User: The target is a DUF1653 domain-containing protein from Megasphaera.

Target sequence: MKHYNEYVDQRGWRYQAISMIGGEPYAICYQKKPGGGWHRMKQLMVRTTLAEAQQDLDEYAANKGWTGID

Starting nanobody, numbered sequentially along the chain: QLQLQESGPGLVKPSETLSLTCTVSGGSVSDRDAFWGWIRQPPGKGLEWIGHIFSGGDTLYNPSLENRVTISVDTSKNQFSLKLSSVTAADTAVYYCARAVPIKPGSRVDEVRGQGTLVTVSS

In silico complex, binder last:
């Protein structure tokens, strides 16, 4: 079982689950380069827990063949 | 030191648009690491996330509100704003603007919040 918090796609974009302002909801967001601005991954829905958001990202990354980062 | 201050009308009529501005001092709305957003607390209820705007210009809104919400940035005034259309009494709440910066991947963000402003929706 793979346990990565963050993934990199073929363009070098880095994806992770981030909590929303005010607490509980989590969205998948990405930066196109380290230190770059944040973008929302519109393909994945906002989740109420980190576990759900992380599972969505893990499944999407596996389907797309993205590289996991520890 | 970073400070956020909400401003706007405290009373809005049903069906009209609620419009609030957050003025940022001691920091920049152009900060690449930051998310800028709005939360609210209806009377006797918990905090509800409204949405935010990323430094890259993308927005993310609470799905329950997304048809009615616009968040935008005015970098020349170092401000960001909330517009919530077609309001009803259910939109009465204390509204807070906030800045968040991700601390670690998959973790909670570091959040700074304004003092809050009560907006009442009433005839």
């Amino acid at each position: 079982m793979k346990h990565y918090n963050e993934y990199v796609d073929q363009r070098g974009w880095r994806y992770q689950a981030i909590s929303m302002i005010g607490g509980e909801p989590y969205a998948i967001c990405y930066q196109k380069k380290p230190g770059g601005g944040w973008h929302r991954m519109k393909q994945l829905m906002v989740r109420t827990t980190l576990a759900e958001a992380q599972q969505d990202l893990d499944e999407y990354a596996a389907n797309k063949g993205w590289t996991g980062i520890d | 030191q970073l400070q956020l201050q909400e401003s706007g009308p405290g009373l809005v009529k049903p069906s009209e648009t609620l419009s609030l501005t957050c003025t940022v001092s001691g920091g920049s709305v152009s900060d690449r690491d930051a998310f800028w957003g709005w939360i609210r607390q209806p009377p006797g209820k918990g905090l509800e996330w409204i949405g935010h705007i990323f430094s890259g210009g993308d927005t993310l809104y609470n799905p329950s509100l997304e048809n009615r919400v616009t968040i935008s940035v005015d970098t020349s005034k170092n401000q960001f704003s909330l517009k919530l259309s077609s309001v009803t009494a259910a939109d009465t709440a204390v509204y807070y603007c906030a800045r968040a910066v991700p601390i670690k991947p998959g973790s909670r963000v570091d959040e700074v919040r304004g003092q809050g402003t009560l907006v009442t929706v009433s005839s």

Advisor: All structures and binding outcomes here are predictions from modeled complexes, not measurements.

User: Does R32D/D33N in the binder's CDR1 confer improved recognition of the target?

Advisor: No; predicted recognition is essentially unaffected, so the starting design remains the current lead. Binder Arg32 hydrogen-bonds to the backbone of target Gly35, whereas Asp32 only grazes that loop. Position 33 stays peripheral as either Asp or Asn.

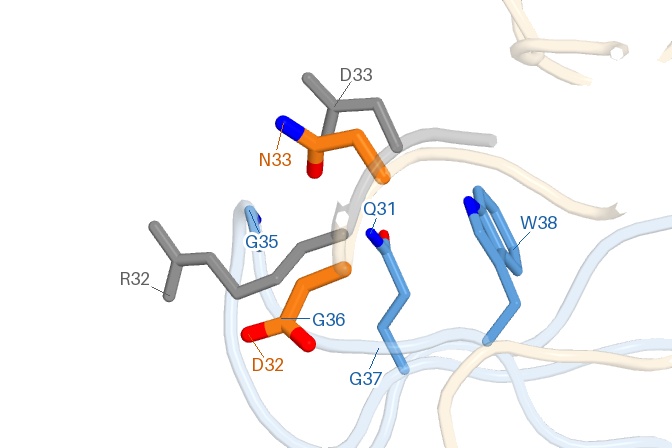
R32D/D33N beside target Gln31 and Gly35 through Trp38, with old side chains gray, new ones orange and target residues blue. These views use one predicted model apiece and draw its polar contacts as dashes; some don't hold up in repeat predictions, and the text doesn't count them.

User: If we make F35V/R108H, do we lose predicted affinity?

Advisor: No, predicted affinity is kept, and the lead stands. Binder Phe35 rests against target Ile18 and Trp38, and Arg108 skims target Ser19 and Tyr26; neither replacement holds a contact. A new salt bridge from binder Asp58 to target Lys42 may compensate.

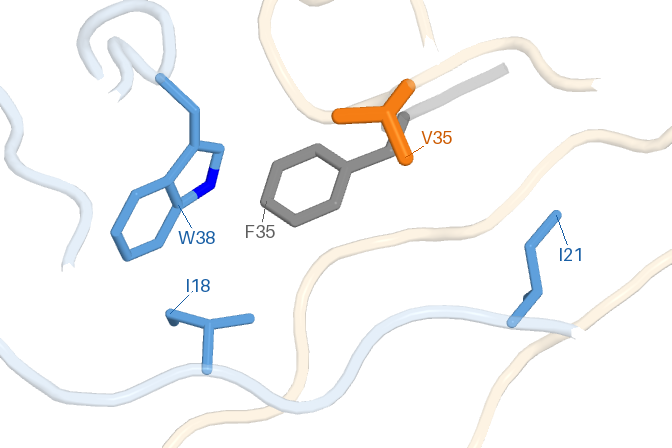
F35V with target Ile18, Ile21 and Trp38.

User: Does R32A improve binding, or is it a liability?

Advisor: Neither; it's predicted to be neutral and is not kept. Alanine also gives up the hydrogen bond to target Gly35, which suggests the arginine side chain adds little.

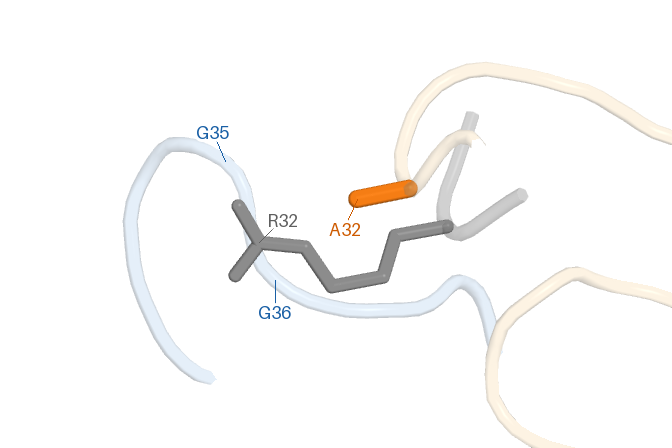
R32A near target Gly35 and Gly36.

User: Is the G37Y mutant predicted to bind less well than the current lead?

Advisor: No, comparable binding is predicted, and the lead is unchanged. Binder Gly37 hardly reaches target Ile21, while tyrosine packs against it. However, binder Ile39 loses target Ile21 and binder Trp49 loses target Met20, so the ring seems to trade one contact for others.

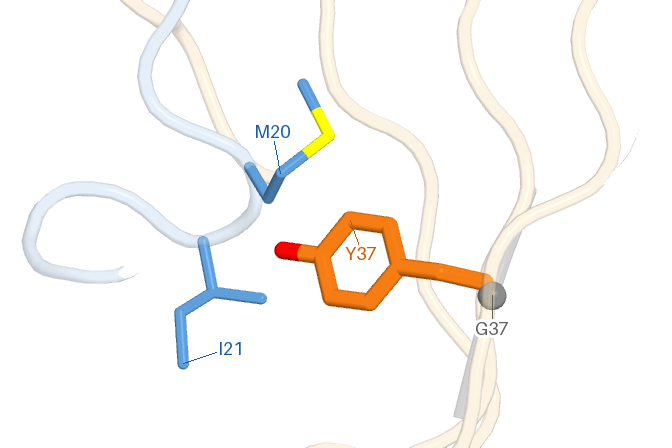
G37Y with target Met20 and Ile21.

User: Does F54R/G106L improve recognition?

Advisor: No, predicted recognition worsens, and both edits are dropped. In the lead, binder Phe54 lies against target Cys29, Trp38 and Arg40, and binder Gly106 shares a backbone hydrogen bond with target Ala17. The mutant cannot be placed reliably, so its contacts are unknown. Swapping an aromatic ring for a positive charge near target Arg40 is a plausible cause.

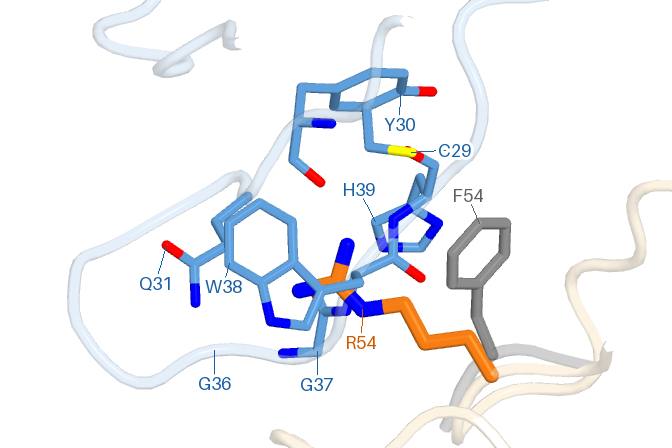
F54R, overlaid on the lead's pose, with target Cys29 through Gln31 and Gly36 through His39.

User: If we make D33G/V109T, do we lose modeled affinity?

Advisor: No, we gain predicted affinity, and this mutant becomes the current lead. The contacts don't explain why: binder position 33 still just brushes target Trp38, and position 109 keeps its backbone hydrogen bond to target Ser19. Threonine adds a hydroxyl to a valine-like shape, but neither edit can be credited alone.

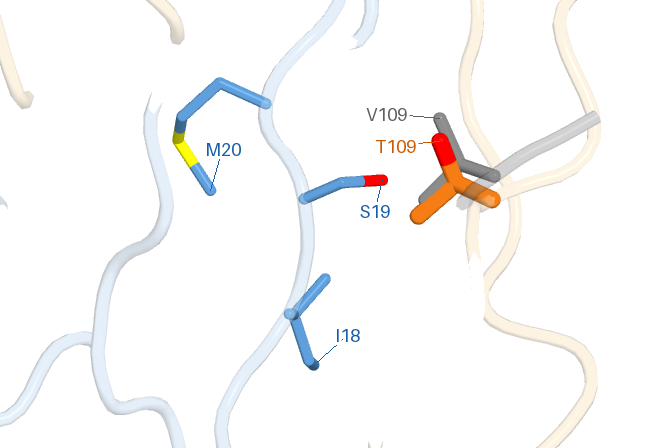
V109T beside target Ile18, Ser19 and Met20.

User: Does A100G help binding, or is it a liability?

Advisor: Neither; it's neutral in the model, so Ala100 stays. Removing its methyl group loosens contact with target Ile21, perhaps offset by binder Phe54 reaching target Met20 and binder Thr109 bonding to the backbone of target Ser19.

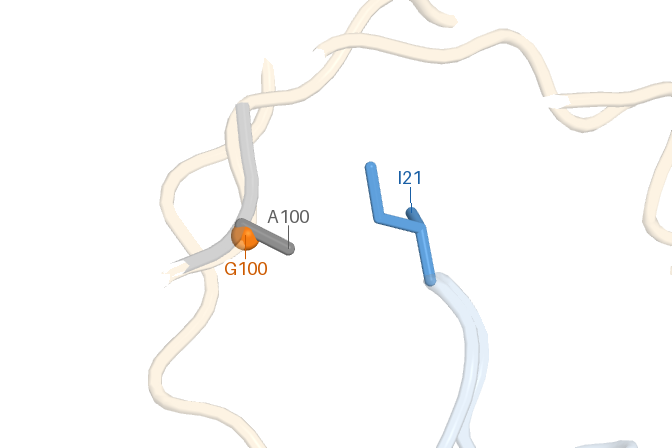
A100G next to target Ile21.

User: Would G106L alone be expected to bind less well than the current lead?

Advisor: No, comparable binding is expected, and the edit is set aside. Binder Gly106 now only grazes target Leu50, and leucine finds no lasting partner. This points toward F54R as the trouble in the earlier pair, although the lead has since changed.

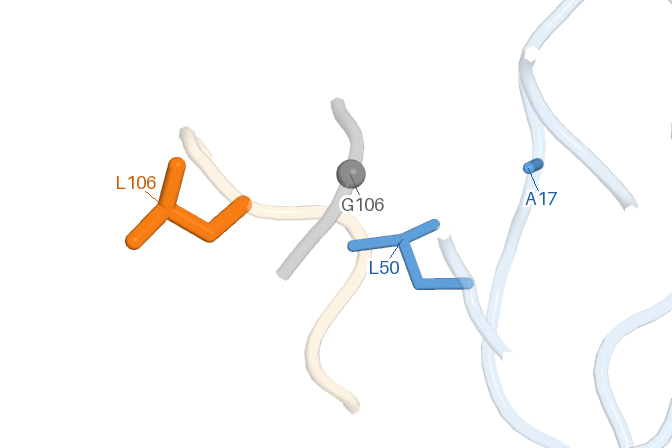
G106L with target Ala17 and Leu50.

User: Does A98S confer improved recognition?

Advisor: Yes, predicted recognition improves, and Ser98 joins the current lead. At the base of CDR3, alanine packs against target Ile21, while serine has no stable target contact. Elsewhere, binder Phe35 gains target Cys29, binder Phe54 gains target His39, and binder Thr109 hydrogen-bonds to the backbone of target Ser19. The benefit may therefore be indirect, through how the binder sits.

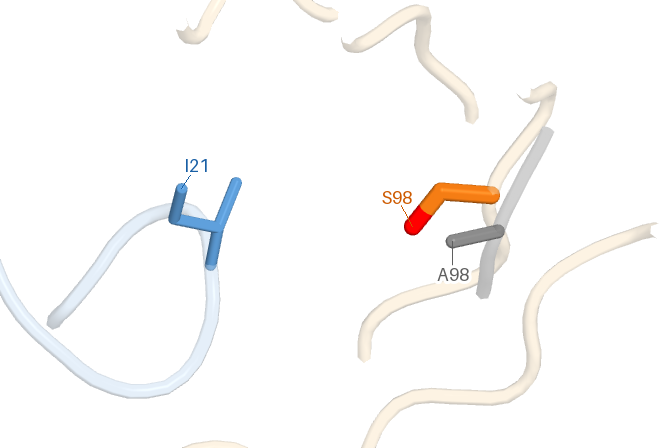
A98S near target Ile21.

User: If we make D58Q, does predicted affinity drop?

Advisor: No, modeled affinity holds, and the lead keeps Asp58. That CDR2 aspartate only skirts target His39 and Arg40, whereas glutamine hydrogen-bonds to the first and to the backbone of the second. Such bonds may yield little net gain because they replace bonds to water.

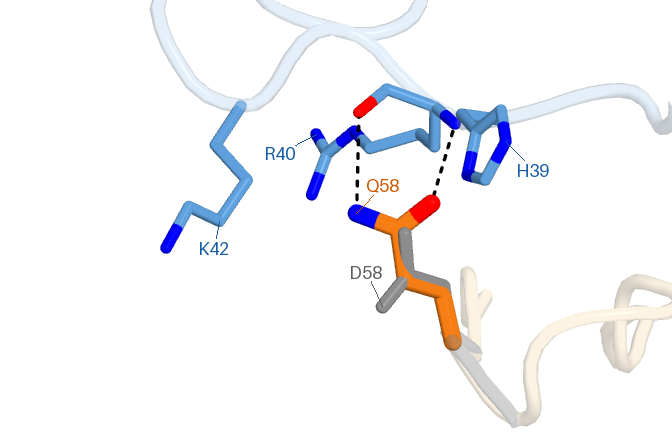
D58Q with target His39, Arg40 and Lys42.

User: Does F54N/P102A improve binding, or is it a liability?

Advisor: It's a severe predicted liability and is discarded. Binder Phe54 covers target Cys29 and Trp38 through Arg40, while binder Pro102 sits on target Ile18 and Trp38. No trustworthy binding mode emerges for the mutant. Shrinking both nonpolar side chains probably removes central packing, though their shares cannot be separated.

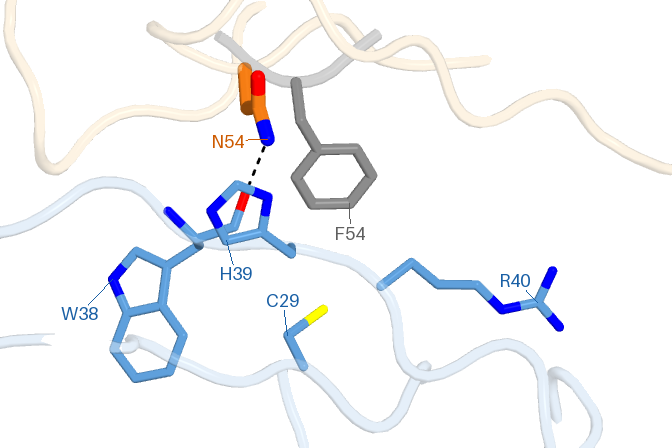
F54N with target Cys29, Trp38, His39 and Arg40.

User: Is the T109A mutant predicted to bind less well than the current lead?

Advisor: Yes, weaker binding is predicted, so Thr109 stays. Threonine both packs against target Ser19 and hydrogen-bonds to its backbone, while alanine scarcely reaches it. The small hydroxyl-bearing side chain appears well suited to this target strand.

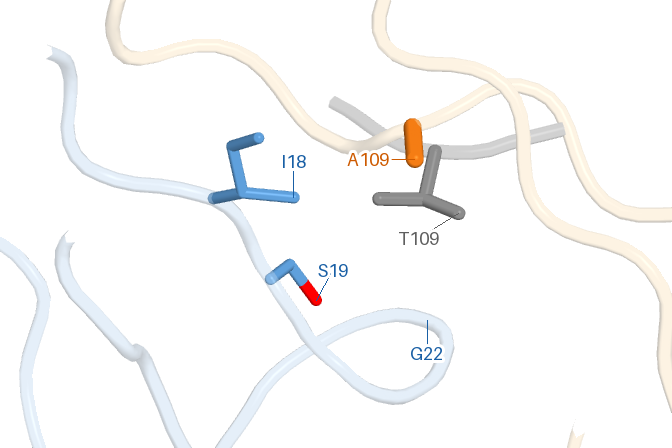
T109A beside target Ile18, Ser19 and Gly22.

User: Does P102I/E111S give better recognition of the target?

Advisor: No, predicted recognition worsens, and the lead stands. Isoleucine retains proline's contacts with target Ile18 and Trp38, and Ser111 loses only a faint touch on target Ile21. But two backbone hydrogen bonds disappear: binder Arg32 to target Trp38, and binder Ser107 to target Ser19. Proline's rigid ring may help shape CDR3, though this pair does not isolate it.

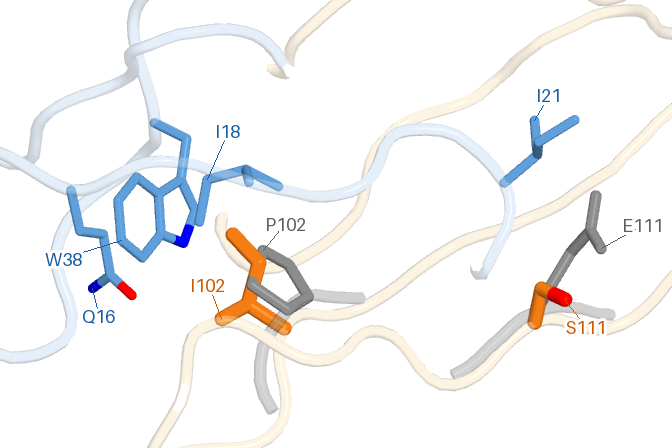
P102I/E111S with target Gln16, Ile18, Ile21 and Trp38.

User: If we make G33Y/S107R, do we lose predicted affinity?

Advisor: No, computed affinity is kept, but neither edit is adopted. Binder Tyr33 engages target Gly35 and Gly36, where glycine only brushed nearby Trp38. Binder Arg107 reaches target Asn5 but forfeits serine's hydrogen bonds to the backbone of target Ala17 and Ser19. Gains and losses may cancel.

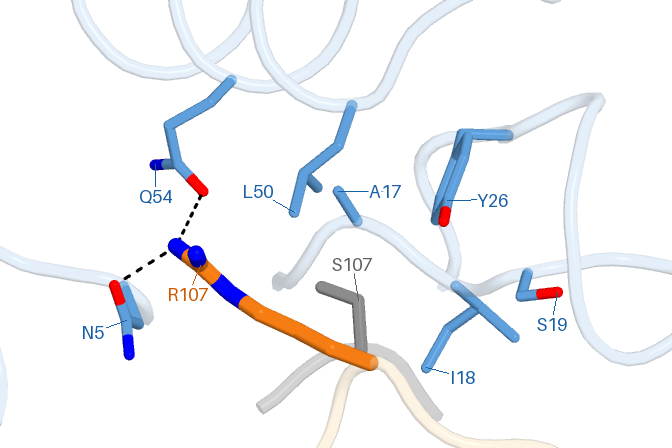
S107R among target Asn5, Ala17, Ile18, Ser19, Tyr26, Leu50 and Gln54.

User: Is P102G an improvement or a liability?

Advisor: It's a predicted liability, so Pro102 remains. Glycine gives up proline's packing on target Ile18 and hardly meets Trp38, while binder Phe35 loses target Met20 and Cys29. This single edit supports a role for proline, probably as both nonpolar surface and loop restraint.

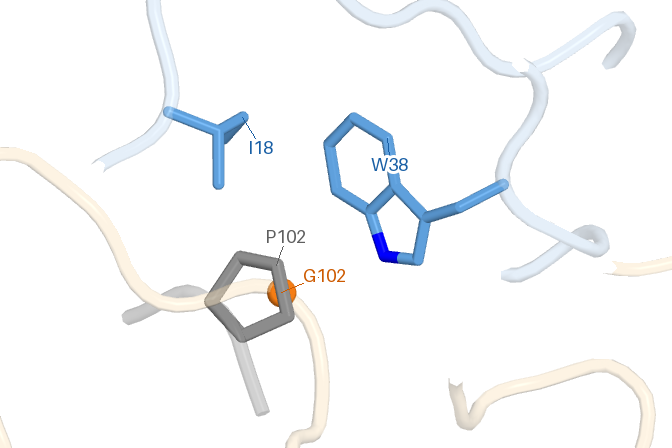
P102G with target Ile18 and Trp38.

User: Would F35Y/T109N be expected to bind less well than the current lead?

Advisor: Yes, weaker binding is expected, and the pair is dropped. Binder Tyr35 keeps target Ile18 and bonds to the backbone of Ser19, but loses phenylalanine's packing on target Met20, Cys29 and Trp38. Binder Asn109 hydrogen-bonds to target Ser19 without threonine's packing. The added polar bonds apparently fail to repay the lost fit; either edit could be responsible.

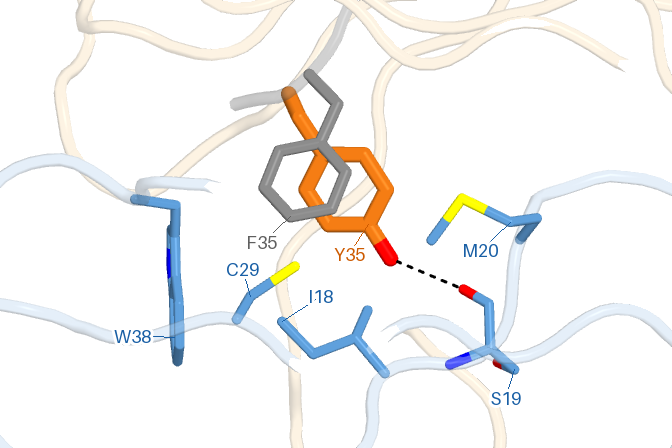
F35Y among target Ile18, Ser19, Met20, Cys29 and Trp38.

User: Does S98H confer improved recognition?

Advisor: Yes, modeled recognition improves, and His98 enters the current lead. Unlike serine, histidine packs against target Ile21, with no other contacts changing. Alanine also touched that residue yet fared worse than serine, so contact alone is not the explanation. A side chain offering both polarity and reach may suit this spot.

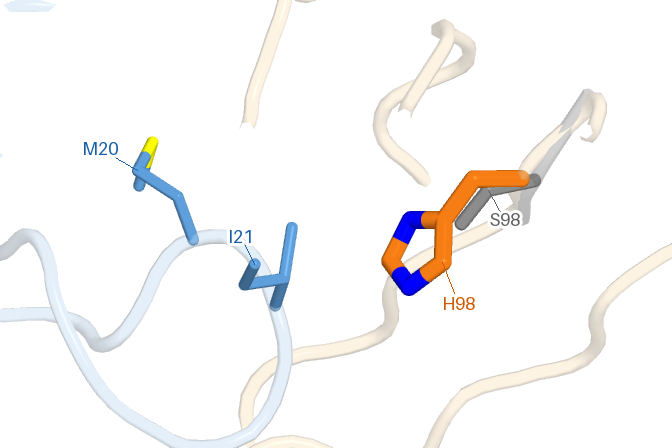
S98H beside target Met20 and Ile21.

User: If we make H52D/S55G, do we lose modeled affinity?

Advisor: Yes, predicted affinity falls sharply, and the lead is unchanged. Binder Asp52 largely loses histidine's packing on target Met20, and Gly55 loses serine's hydrogen bond to the backbone of target Trp38. Binder His98 also leaves target Ile21, and binder Lys104 loses its salt bridge to target Glu6. A charge beside nonpolar methionine and a more flexible CDR2 could both contribute.

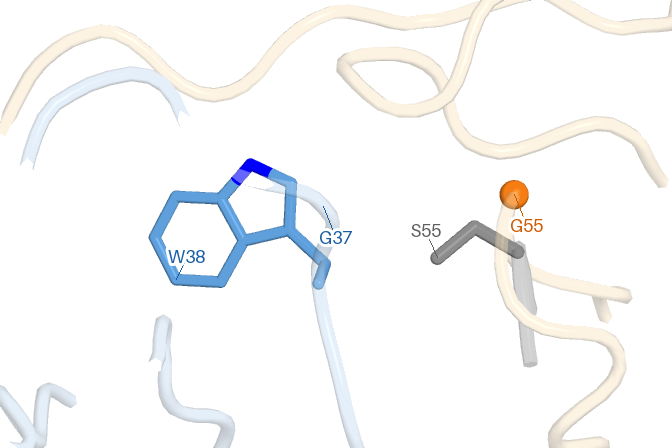
S55G near target Gly37 and Trp38.

User: Does G106S/D110S improve binding, or is it a liability?

Advisor: It improves predicted binding and becomes the current lead. Binder Gly106 only brushes target Gln16, whereas Ser106 hydrogen-bonds to it through its own backbone. Position 110 has no persistent target contact before or after. Serine may steady the loop, or removing the charge may help; the two are not separated.

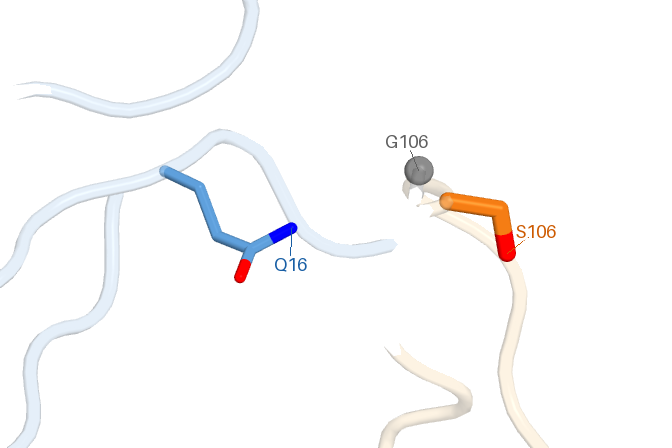
G106S next to target Gln16.

User: Which design is best overall?

Advisor: The current lead, carrying D33G/A98H/G106S/V109T/D110S. It is predicted to bind far better than the start, with a confidently modeled interface.

Its sequence: QLQLQESGPGLVKPSETLSLTCTVSGGSVSDRGAFWGWIRQPPGKGLEWIGHIFSGGDTLYNPSLENRVTISVDTSKNQFSLKLSSVTAADTAVYYCHRAVPIKPSSRTSEVRGQGTLVTVSS

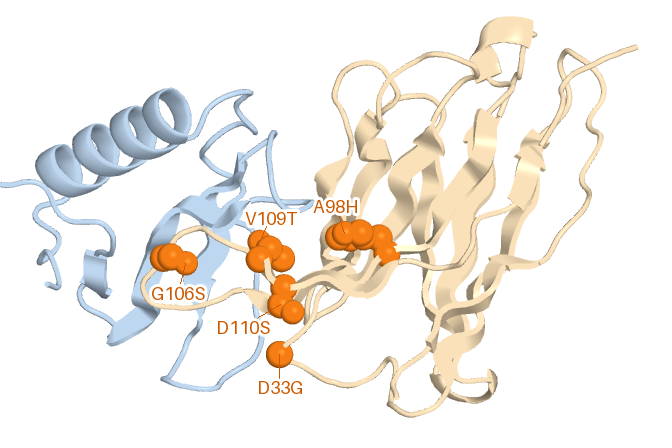
The whole final complex, with the target pale blue, the binder pale orange and side chains that differ from the start as orange spheres.

User: What does this target want from a binder?

Advisor: The predictions favor nonpolar and aromatic cover over target Ile18, Met20, Ile21 and Trp38. Binder Phe54 and Pro102 appear central, joined by His52 on target Met20 and His98 on target Ile21. Framework Ile39 and Trp49 add packing but are untested, and binder Phe35 contributes too, although one mutant tolerates valine there.

Around that patch, they favor small polar residues that hydrogen-bond, often to backbone: binder Thr109 with target Ser19 and, less certainly, binder Ser55 with target Trp38 and binder Ser106 with target Gln16. Binder positions 32, 37, 58 and 100 accept the replacements tried without benefit.

They disfavor glycine at binder position 102 and alanine at 109. From paired edits only, they also warn against charged or small polar replacements for Phe54, aspartate at 52 with glycine at 55, and giving up close packing for extra hydrogen bonds at 35 and 109.